# Side-chain swaps in a nanobody against an antibiotic biosynthesis monooxygenase

The target is an antibiotic biosynthesis monooxygenase from Rubrobacteraceae.

Target sequence: MIAIFNSLPVKAGCEDEVVERFSGSRGNVQGFPGFVSMEVLKSEGEVLVITRWESREAFDGWVGSEEFKKAHSRGGAAELMSGRPKMSTFEVALERGPDGR

Starting nanobody, numbered sequentially along the chain: EVQLVESGGGVVQPGGSLRLSCAASGFTPRLYVDYWYRQAAGIERELIASITSGGSTNYVDSVKGRFTISRDNSENTMYLQMNSLRAEDTGLYYCAKVVFESLNPESVFDDEEYWGQGTLVTVSS

Here is the predicted structure of the unmutated complex.
């Protein structure tokens, strides 16, 4: 399992508007093979988008898909951003849940 | 500044092969995906194959097992090897490169799309 972190630097006061861009289901990423989860986190000046995938191959398969391209055919939020996004990729080395997992 | 030039199109008999090339210039490496599209007369342009900057490939079912997308980064050139060609493969073939600011489920930036002019492939006896 891998986790993809996309940090979006957002102009102060624009965090909720940026989060709203992720509330739709365009591209249907949740139905794509190997998708595990997506979280959109916010803090002052930042929106952090975290996705988890079963494998790197699953993530790469999605990036090359028409579904991904359709989700990226619409922009127009750059005026809400204070800088360029930064992407980091992690292997999930340890995971614990509330059920003792 | 970024330019894509396709080549390798032509006339071929059914069952034949062609290799298309897409030479890119003026590109600075970033997060991107390379694509091949085709357009038959009277039909919307369709995605047929893609290759990510990391080398992962995707194909539509109608070309799987017959077409192979590849890339030579040292020459900034993408290829489409087309084997076992059929009359239905006739069309104008376009290469495209899309540069992404992020790999999120939704984009909040305008992506940069670049397209070639197309190369014609005719499959006929």
């Amino acid at each position: 399992m891998i986790a993809i972190f996309n940090s979006l630097p957002v102009k102060a006061g624009c965090e909720d508007e940026v989060v709203e861009r992720f509330s739709g289901s365009r591209g249907n990423v949740q139905g794509f093979p190997g998708f595990v989860s997506m979280e959109v986190l916010k803090s002052e000046g930042e929106v952090l988008v975290i996705t988890r995938w079963e494998s790197r191959e699953a993530f790469d398969g999605w990036v090359g898909s028409e579904e991904f391209k359709k989700a990226h055919s619409r922009g127009g939020a750059a005026e809400l951003m204070s800088g360029r996004p930064k992407m980091s990729t992690f292997e999930v080395a340890l995971e614990r849940g509330p059920d003792g997992r | 500044e970024v330019q894509l030039v396709e080549s390798g199109g032509g006339v071929v008999q059914p069952g034949g092969s062609l290799r298309l090339s897409c030479a890119a210039s003026g590109f600075t490496p970033r997060l991107y995906v390379d694509y091949w599209y085709r357009q038959a007369a009277g039909i919307e342009r369709e995605l047929i194959a893609s290759i990510t900057s990391g080398g992962s490939t995707n194909y539509v079912d109608s070309v799987k097992g017959r077409f192979t997308i590849s890339r030579d980064n040292s020459e900034n050139t993408m290829y489409l090897q087309m084997n076992s060609l059929r009359a239905e493969d006739t069309g104008l073939y376009y290469c495209a490169k899309v540069v992404f600011e992020s790999l999120n489920p939704e984009s909040v930036f305008d992506d940069e799309e670049y397209w070639g002019q197309g190369t014609l492939v005719t499959v006929s006896s």

All structures and binding outcomes described here are computed predictions, and none rests on an experiment.

## Glu113Asn

When Glu113Asn is introduced into the binder's CDR3 loop, the predicted complex is about as tight as before. The glutamate forms a salt bridge with target Lys69, whereas the shorter, neutral asparagine only grazes target Lys69, His72 and Ser73. The bridge may be dispensable, or offset by new contacts elsewhere, such as binder Val33 against target Val63. The starting design remains the running best.

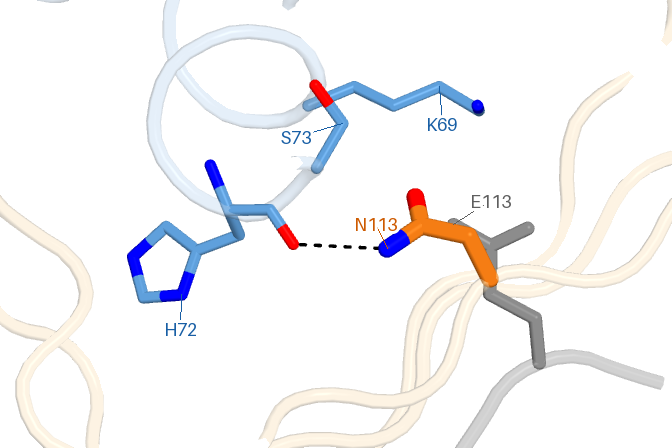
Glu113Asn, with the old side chain in gray, the new one in orange, and target Lys69, His72 and Ser73 in blue. Each close-up shows one of several predicted models, with close polar atoms joined by dashes; only those that persist from model to model count as bonds in the text.

## Tyr35Asn

The Tyr35Asn mutant is predicted to lose affinity and is set aside. In CDR1, the tyrosine lies against target Lys69, and with asparagine the binder has no reliably modelled pose. An aromatic ring offers a broad surface to the hydrocarbon stem of a lysine, which a small amide probably cannot replace.

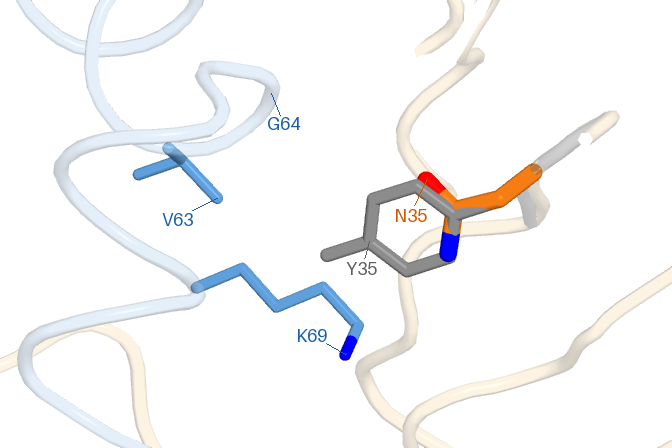
Tyr35Asn laid onto the earlier design's pose, with target Val63, Gly64 and Lys69.

## Glu106Tyr

Were the binder to take on Glu106Tyr, the expected result would be little change in binding. The CDR3 glutamate rests against target Phe22 and Arg26. Tyrosine keeps those neighbours, reaches target Ser25 and hydrogen-bonds to the backbone of target Gly24, while binder Asp111 loses its hydrogen bond to target His72. The exchange brings no evident net benefit and is not kept.

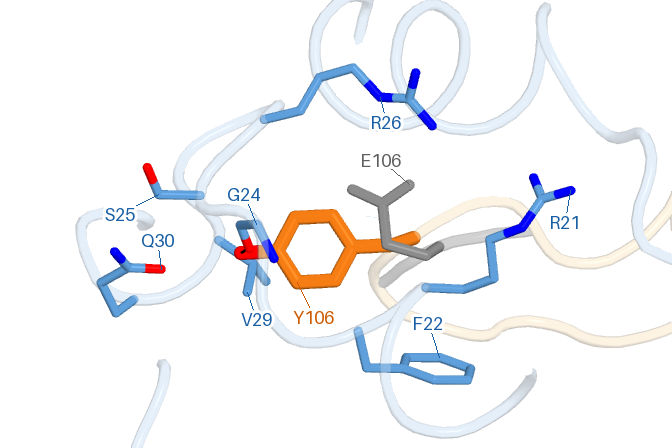
Glu106Tyr beside target Phe22, Gly24, Ser25 and Arg26.

## Ser56Glu

With Ser56Glu in CDR2, the modelled complex is neither clearly tighter nor weaker, and the running best stands. Serine hydrogen-bonds to target Asp60. Glutamate gives up that bond but still touches target Asp60 and Gly61. Placing one carboxylate near another is usually unfavorable, though new contacts elsewhere, including binder Leu31 with target Met87, may compensate.

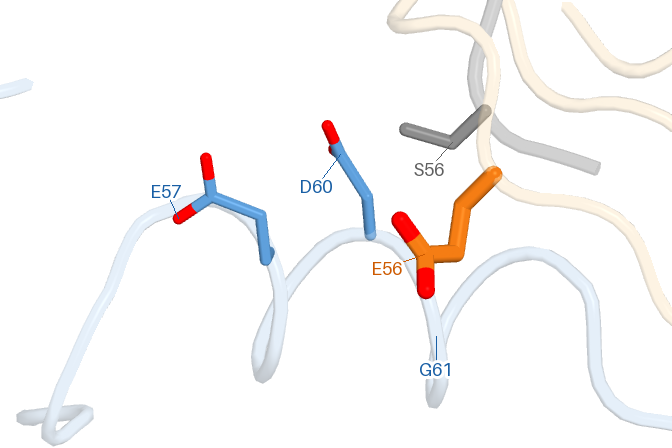
Ser56Glu with target Glu57, Asp60 and Gly61.

## Ser107Phe

The Ser107Phe mutant is expected to lose affinity, so serine stays. This small CDR3 residue sits against target His72, and with phenylalanine no dependable binding arrangement emerges. A plausible inference is that the loop runs too close to the target here to admit a ring.

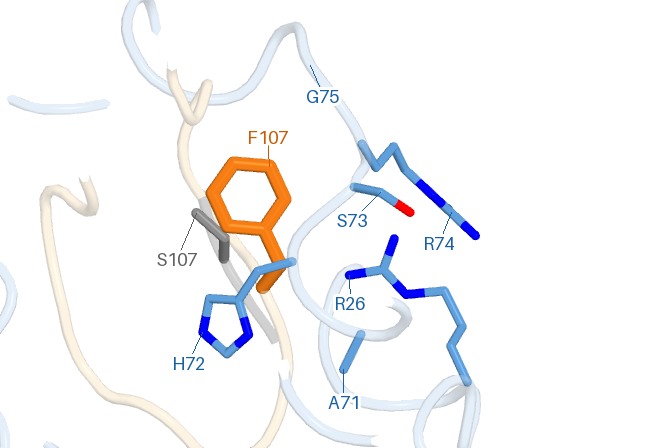
Ser107Phe near target Arg26 and the stretch from Ala71 to Gly75.

## Glu106Asn

Adopting Glu106Asn would leave predicted binding essentially unchanged, and the swap is not carried forward. Asparagine retains the contact with target Phe22, leaves target Arg26 and hydrogen-bonds to the backbone of target Arg21. Acidic, aromatic and amide side chains thus fare alike at this CDR3 position, suggesting that its charge matters little.

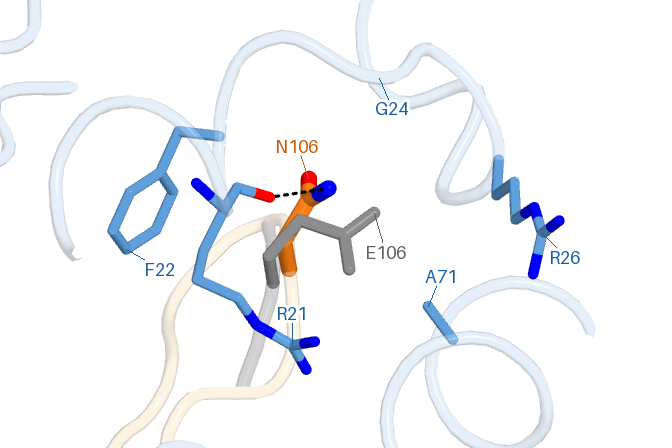
Glu106Asn among target Arg21, Phe22, Gly24 and Arg26.

## Ser102Gly

When Ser102Gly is introduced into CDR3, computed binding stays about the same. Serine leans on target Pro85, while glycine, with no side chain, only brushes target Asn6, His72 and Pro85. Binder Leu31 meanwhile gains contact with target Met87. The serine side chain appears to contribute little, but the running best retains it.

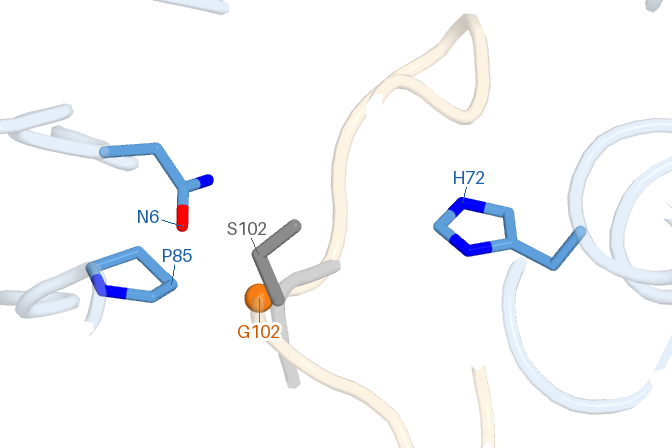
Ser102Gly with target Asn6, His72 and Pro85.

## Phe100Met

The Phe100Met mutant is predicted to roughly match the affinity of the running best, and does not replace it. The CDR3 phenylalanine spans Phe68 and His72, a turn apart on a target helix. Methionine holds only Phe68, and binder Val108 picks up target Leu8. A flexible hydrophobic chain seems an adequate substitute for the ring.

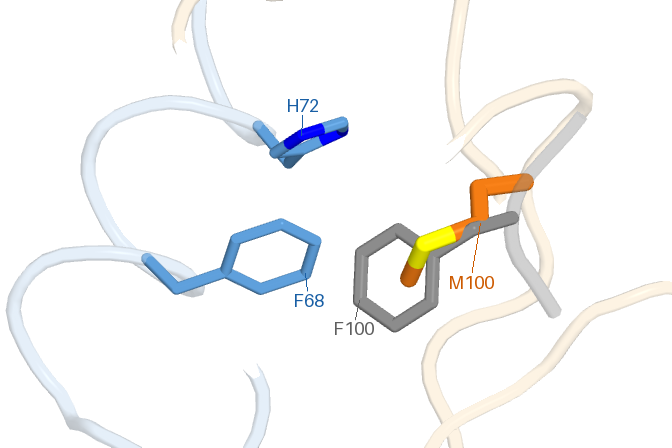
Phe100Met beside target Phe68 and His72.

## Phe109Tyr

Were the binder to take on Phe109Tyr, the predicted result would be an improvement in binding. The CDR3 phenylalanine contacts target Ala78, Met81 and Pro85. Tyrosine lets go of Ala78, stays against Met81 and Pro85, and adds a hydrogen bond to the backbone of target Gly83. Elsewhere, binder Val33 meets target Val63, and the backbone of binder Ser107 bonds to target Arg21.

The hydroxyl probably helps by finding a polar partner at the edge of a hydrophobic patch that the ring still covers. This mutant becomes the running best.

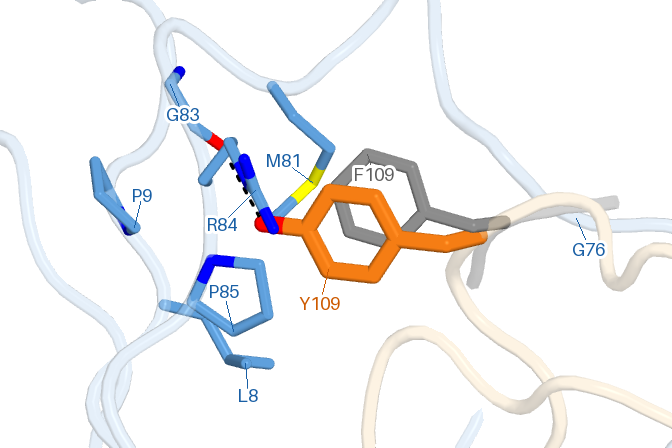
Phe109Tyr with target Met81, Gly83, Arg84 and Pro85.

## Leu31Phe

When Leu31Phe is added in CDR1, the modelled complex is tighter. Leucine has no consistent target contact in the running best, but phenylalanine settles against Met87 on a target strand. Aromatic rings pair well with methionine's polarizable sulfur, and the longer reach plausibly explains the gain.

The backbone of binder Leu103 also gains a hydrogen bond to target Asn6, while binder Arg30 comes near the like charge of target Arg84. The swap joins Phe109Tyr in the running best.

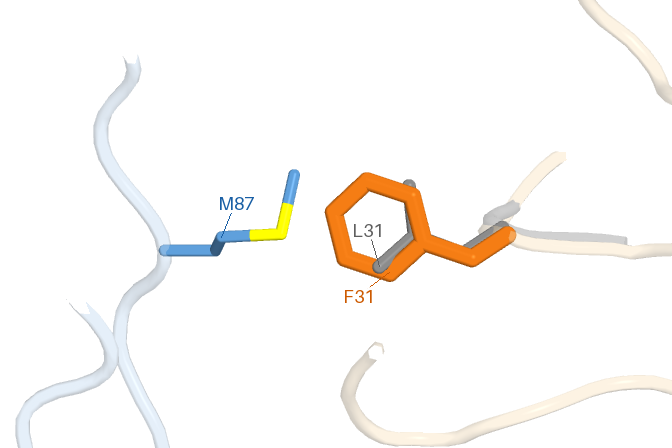
Leu31Phe next to target Met87.

## Glu101Gln

The Glu101Gln mutant is computed to lose affinity and is dropped. In CDR3, glutamate forms a salt bridge with target Arg84 and lies against target Pro85. Glutamine has nearly the same size but no charge, and makes only glancing contact with either. The charge probably helps hold this side chain against the target.

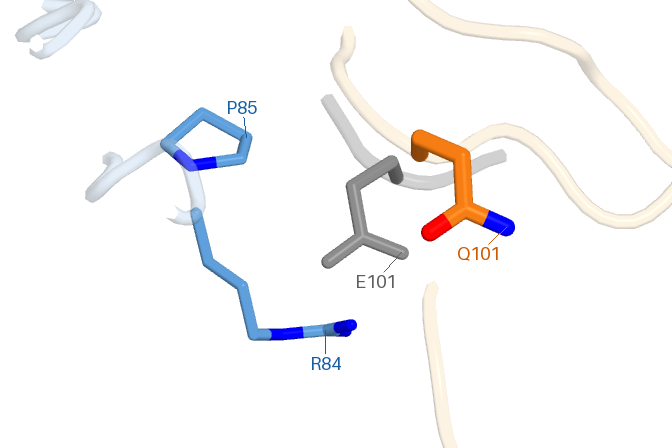
Glu101Gln with target Arg84 and Pro85.

## Glu101Asp

Taking on Glu101Asp would bring a predicted loss of binding, so glutamate stays. Aspartate preserves the salt bridge with target Arg84 and the contact with target Pro85. Binder Leu103 loses its backbone hydrogen bond to target Asn6, but other contacts appear, including a salt bridge from binder Glu106 to target Arg74.

These contacts do not readily explain the result. The shorter side chain may have to pull the loop out of position to reach the arginine.

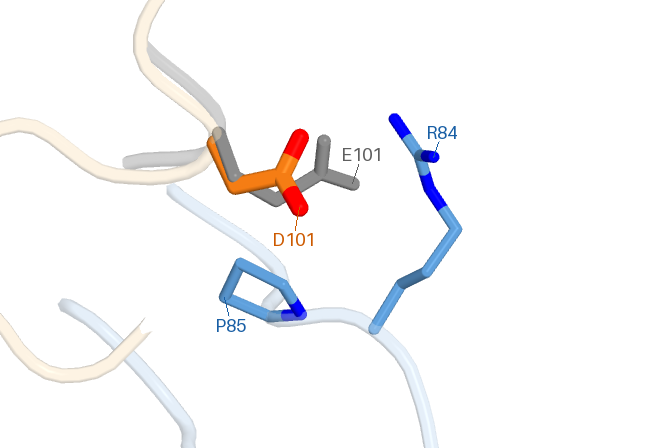
Glu101Asp with target Arg84 and Pro85.

## Phe100Tyr

With Phe100Tyr in place, the complex is expected to be about as tight as before, and the swap is not kept. Tyrosine covers target Phe68 and His72 just as phenylalanine does, and binder Asn104 gains contact with target Val49. Unlike the hydroxyl at binder position 109, this one finds no hydrogen-bond partner on the target, which may be why it adds nothing.

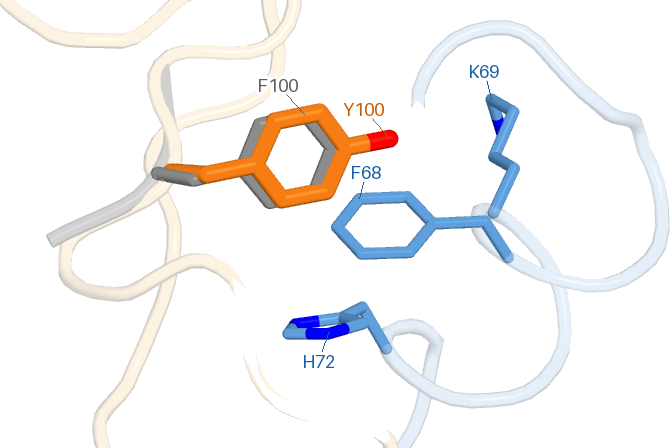
Phe100Tyr beside target Phe68, Lys69 and His72.

## Thr52Ser

The Thr52Ser mutant is predicted to bind more weakly and is set aside. The CDR2 threonine touches Val63 on a target helix. Serine, lacking the methyl group, loses that contact and scarcely reaches target Asp60. A new hydrogen bond from binder Ser56 to the backbone of target Gly61 apparently cannot make up for the missing nonpolar surface.

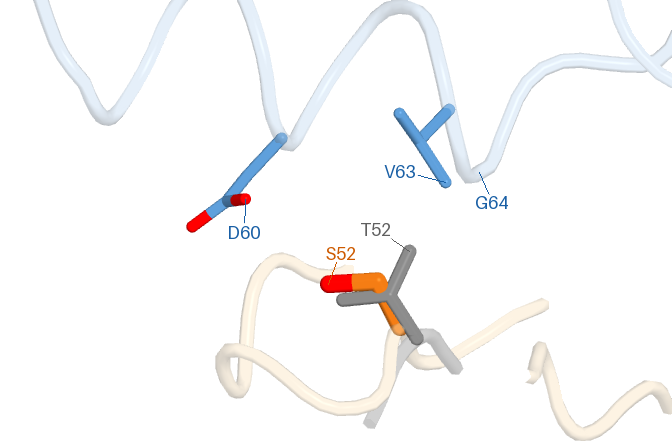
Thr52Ser with target Asp60, Val63 and Gly64.

## Thr52Tyr

Were the binder to carry Thr52Tyr, modelled binding would hardly change, and the running best keeps threonine. Tyrosine maintains contact with target Val63 and extends to target Asp60, while binder Arg30 is no longer close to target Arg84. Set beside the serine mutant, this suggests that position 52 needs enough nonpolar surface to reach Val63, and that further bulk is merely tolerated.

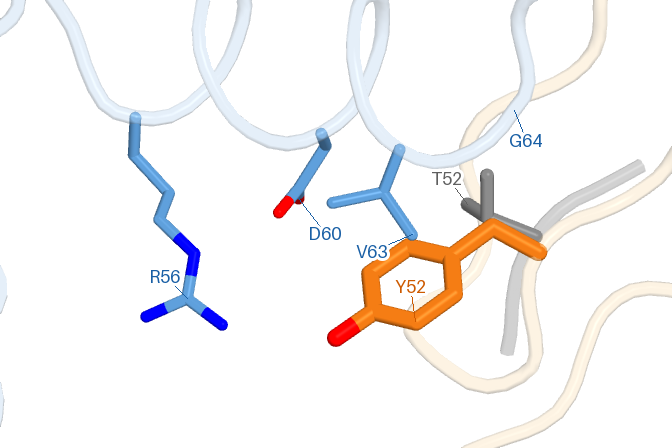
Thr52Tyr near target Arg56, Asp60, Val63 and Gly64.

## Ser107Tyr

When Ser107Tyr is introduced, the predicted complex is far weaker, and the swap is rejected. In the running best, serine touches target His72, hydrogen-bonds to the backbone of target Arg74 and Gly75, and uses its own backbone to bond to target Arg21. The tyrosine mutant cannot be placed with confidence. As with phenylalanine, crowding is the likely cause, and a hydroxyl at the far end of a ring is poorly placed to replace serine's.

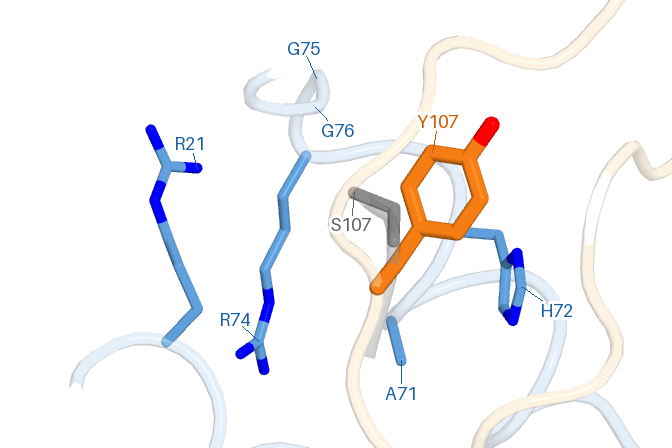
Ser107Tyr among target Arg21, His72, Arg74 and Gly75.

## Phe100Pro

The Phe100Pro mutant is expected to lose affinity and is not retained. Proline touches target Phe68 but not His72. The effects spread to CDR1, where binder Phe31 moves from target Met87 to Val63 and binder Tyr35 leaves target Lys69. Since methionine also gives up His72 without penalty, proline's short reach or constrained backbone is the more plausible cause.

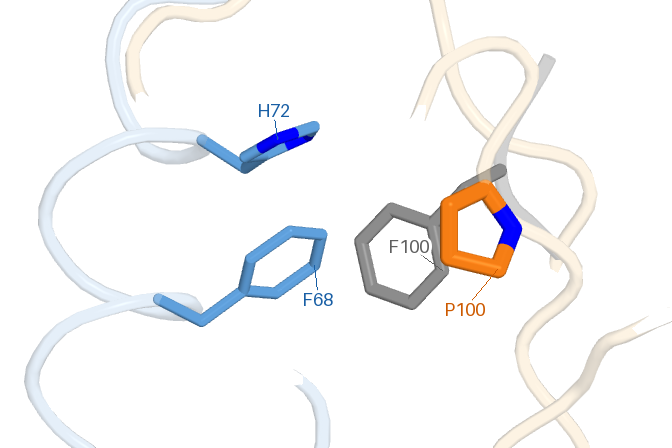
Phe100Pro beside target Phe68 and His72.

## Pro105Tyr

Adopting Pro105Tyr would cause a large predicted loss of binding, so proline stays. This CDR3 residue nestles among target Val29, Met38, Thr51 and Trp62, and the mutant yields no trustworthy pose. Tyrosine is probably too large for this mostly hydrophobic pocket, and the swap also removes a backbone constraint that may shape the loop.

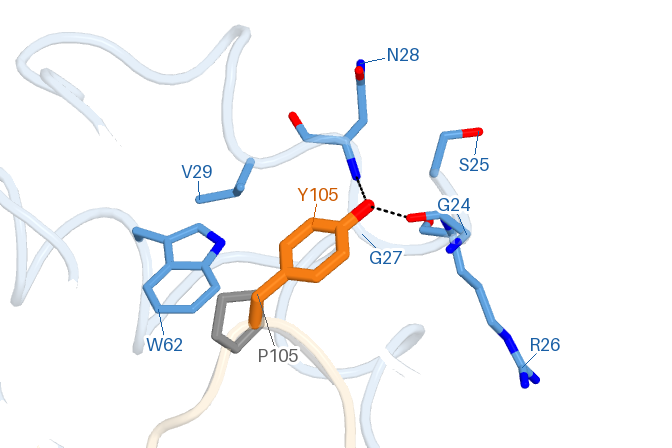
Pro105Tyr with the target stretch from Gly24 to Val29 and target Trp62.

## Asn104Ala

When Asn104Ala is introduced into CDR3, the computed complex is tighter, and the mutant becomes the running best. Asparagine hydrogen-bonds to target Asn6. Alanine forfeits that bond, yet still touches target Asn6 and Phe22 and keeps the backbone hydrogen bond to target His72.

Its neighbours adjust: binder Pro105 trades target Trp62 for Val49, binder Glu106 reaches target Ser25, and binder Leu103 loses its backbone bond to target Asn6. One inference is that the amide costs more in crowding or lost hydration than its hydrogen bond repays.

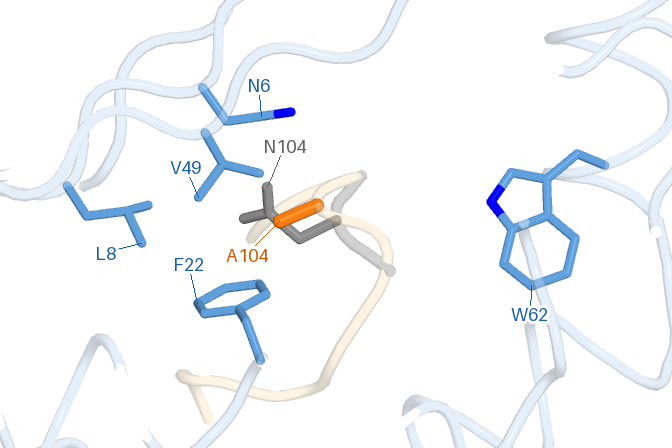
Asn104Ala among target Asn6, Leu8, Phe22, Val49 and Trp62.

## Leu31Phe, Asn104Ala and Phe109Tyr together

The best design overall carries these three swaps. It is predicted to bind far better than the starting nanobody, although confidence in its modelled interface is only moderate.

Final sequence: EVQLVESGGGVVQPGGSLRLSCAASGFTPRFYVDYWYRQAAGIERELIASITSGGSTNYVDSVKGRFTISRDNSENTMYLQMNSLRAEDTGLYYCAKVVFESLAPESVYDDEEYWGQGTLVTVSS

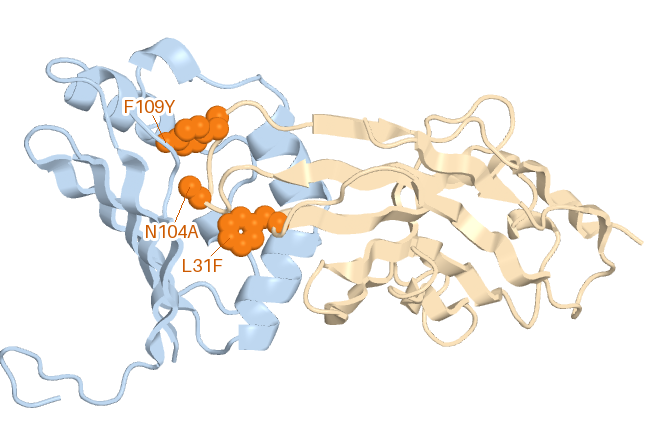
The whole final complex, with the target in pale blue, the binder in pale orange, and the side chains changed by Leu31Phe, Asn104Ala and Phe109Tyr as orange spheres.

## What this target wants from a binder

The predictions favor an interface carried mainly by CDR3, with closely fitted hydrophobic side chains. Binder Pro105 sits among target Val29, Met38, Val49 and Thr51, and beside it a small alanine is preferred to asparagine at 104. Binder Leu103 meets target Phe59, Val63, Phe68 and Met87, and binder Val108 meets target Leu8, Phe22 and Met81, although no swap tests either position.

Around this core, the favored polar groups are those with a well-placed partner. The binder does best with tyrosine at 109 for the backbone of target Gly83, glutamate at 101 for target Arg84, and a small serine at 107 for the target backbone near Gly75. The models also favor nonpolar surface from binder Phe31 against target Met87, Tyr35 against target Lys69, threonine or tyrosine at 52 near target Val63, and an aromatic residue or methionine at 100 against target Phe68. Binder positions 56, 102, 106 and 113 tolerate the swaps tried without benefiting from them.

The predictions argue against aromatic bulk at binder positions 105 and 107, proline at 100, smaller polar residues at 35 and 52, and either neutralizing or shortening Glu101.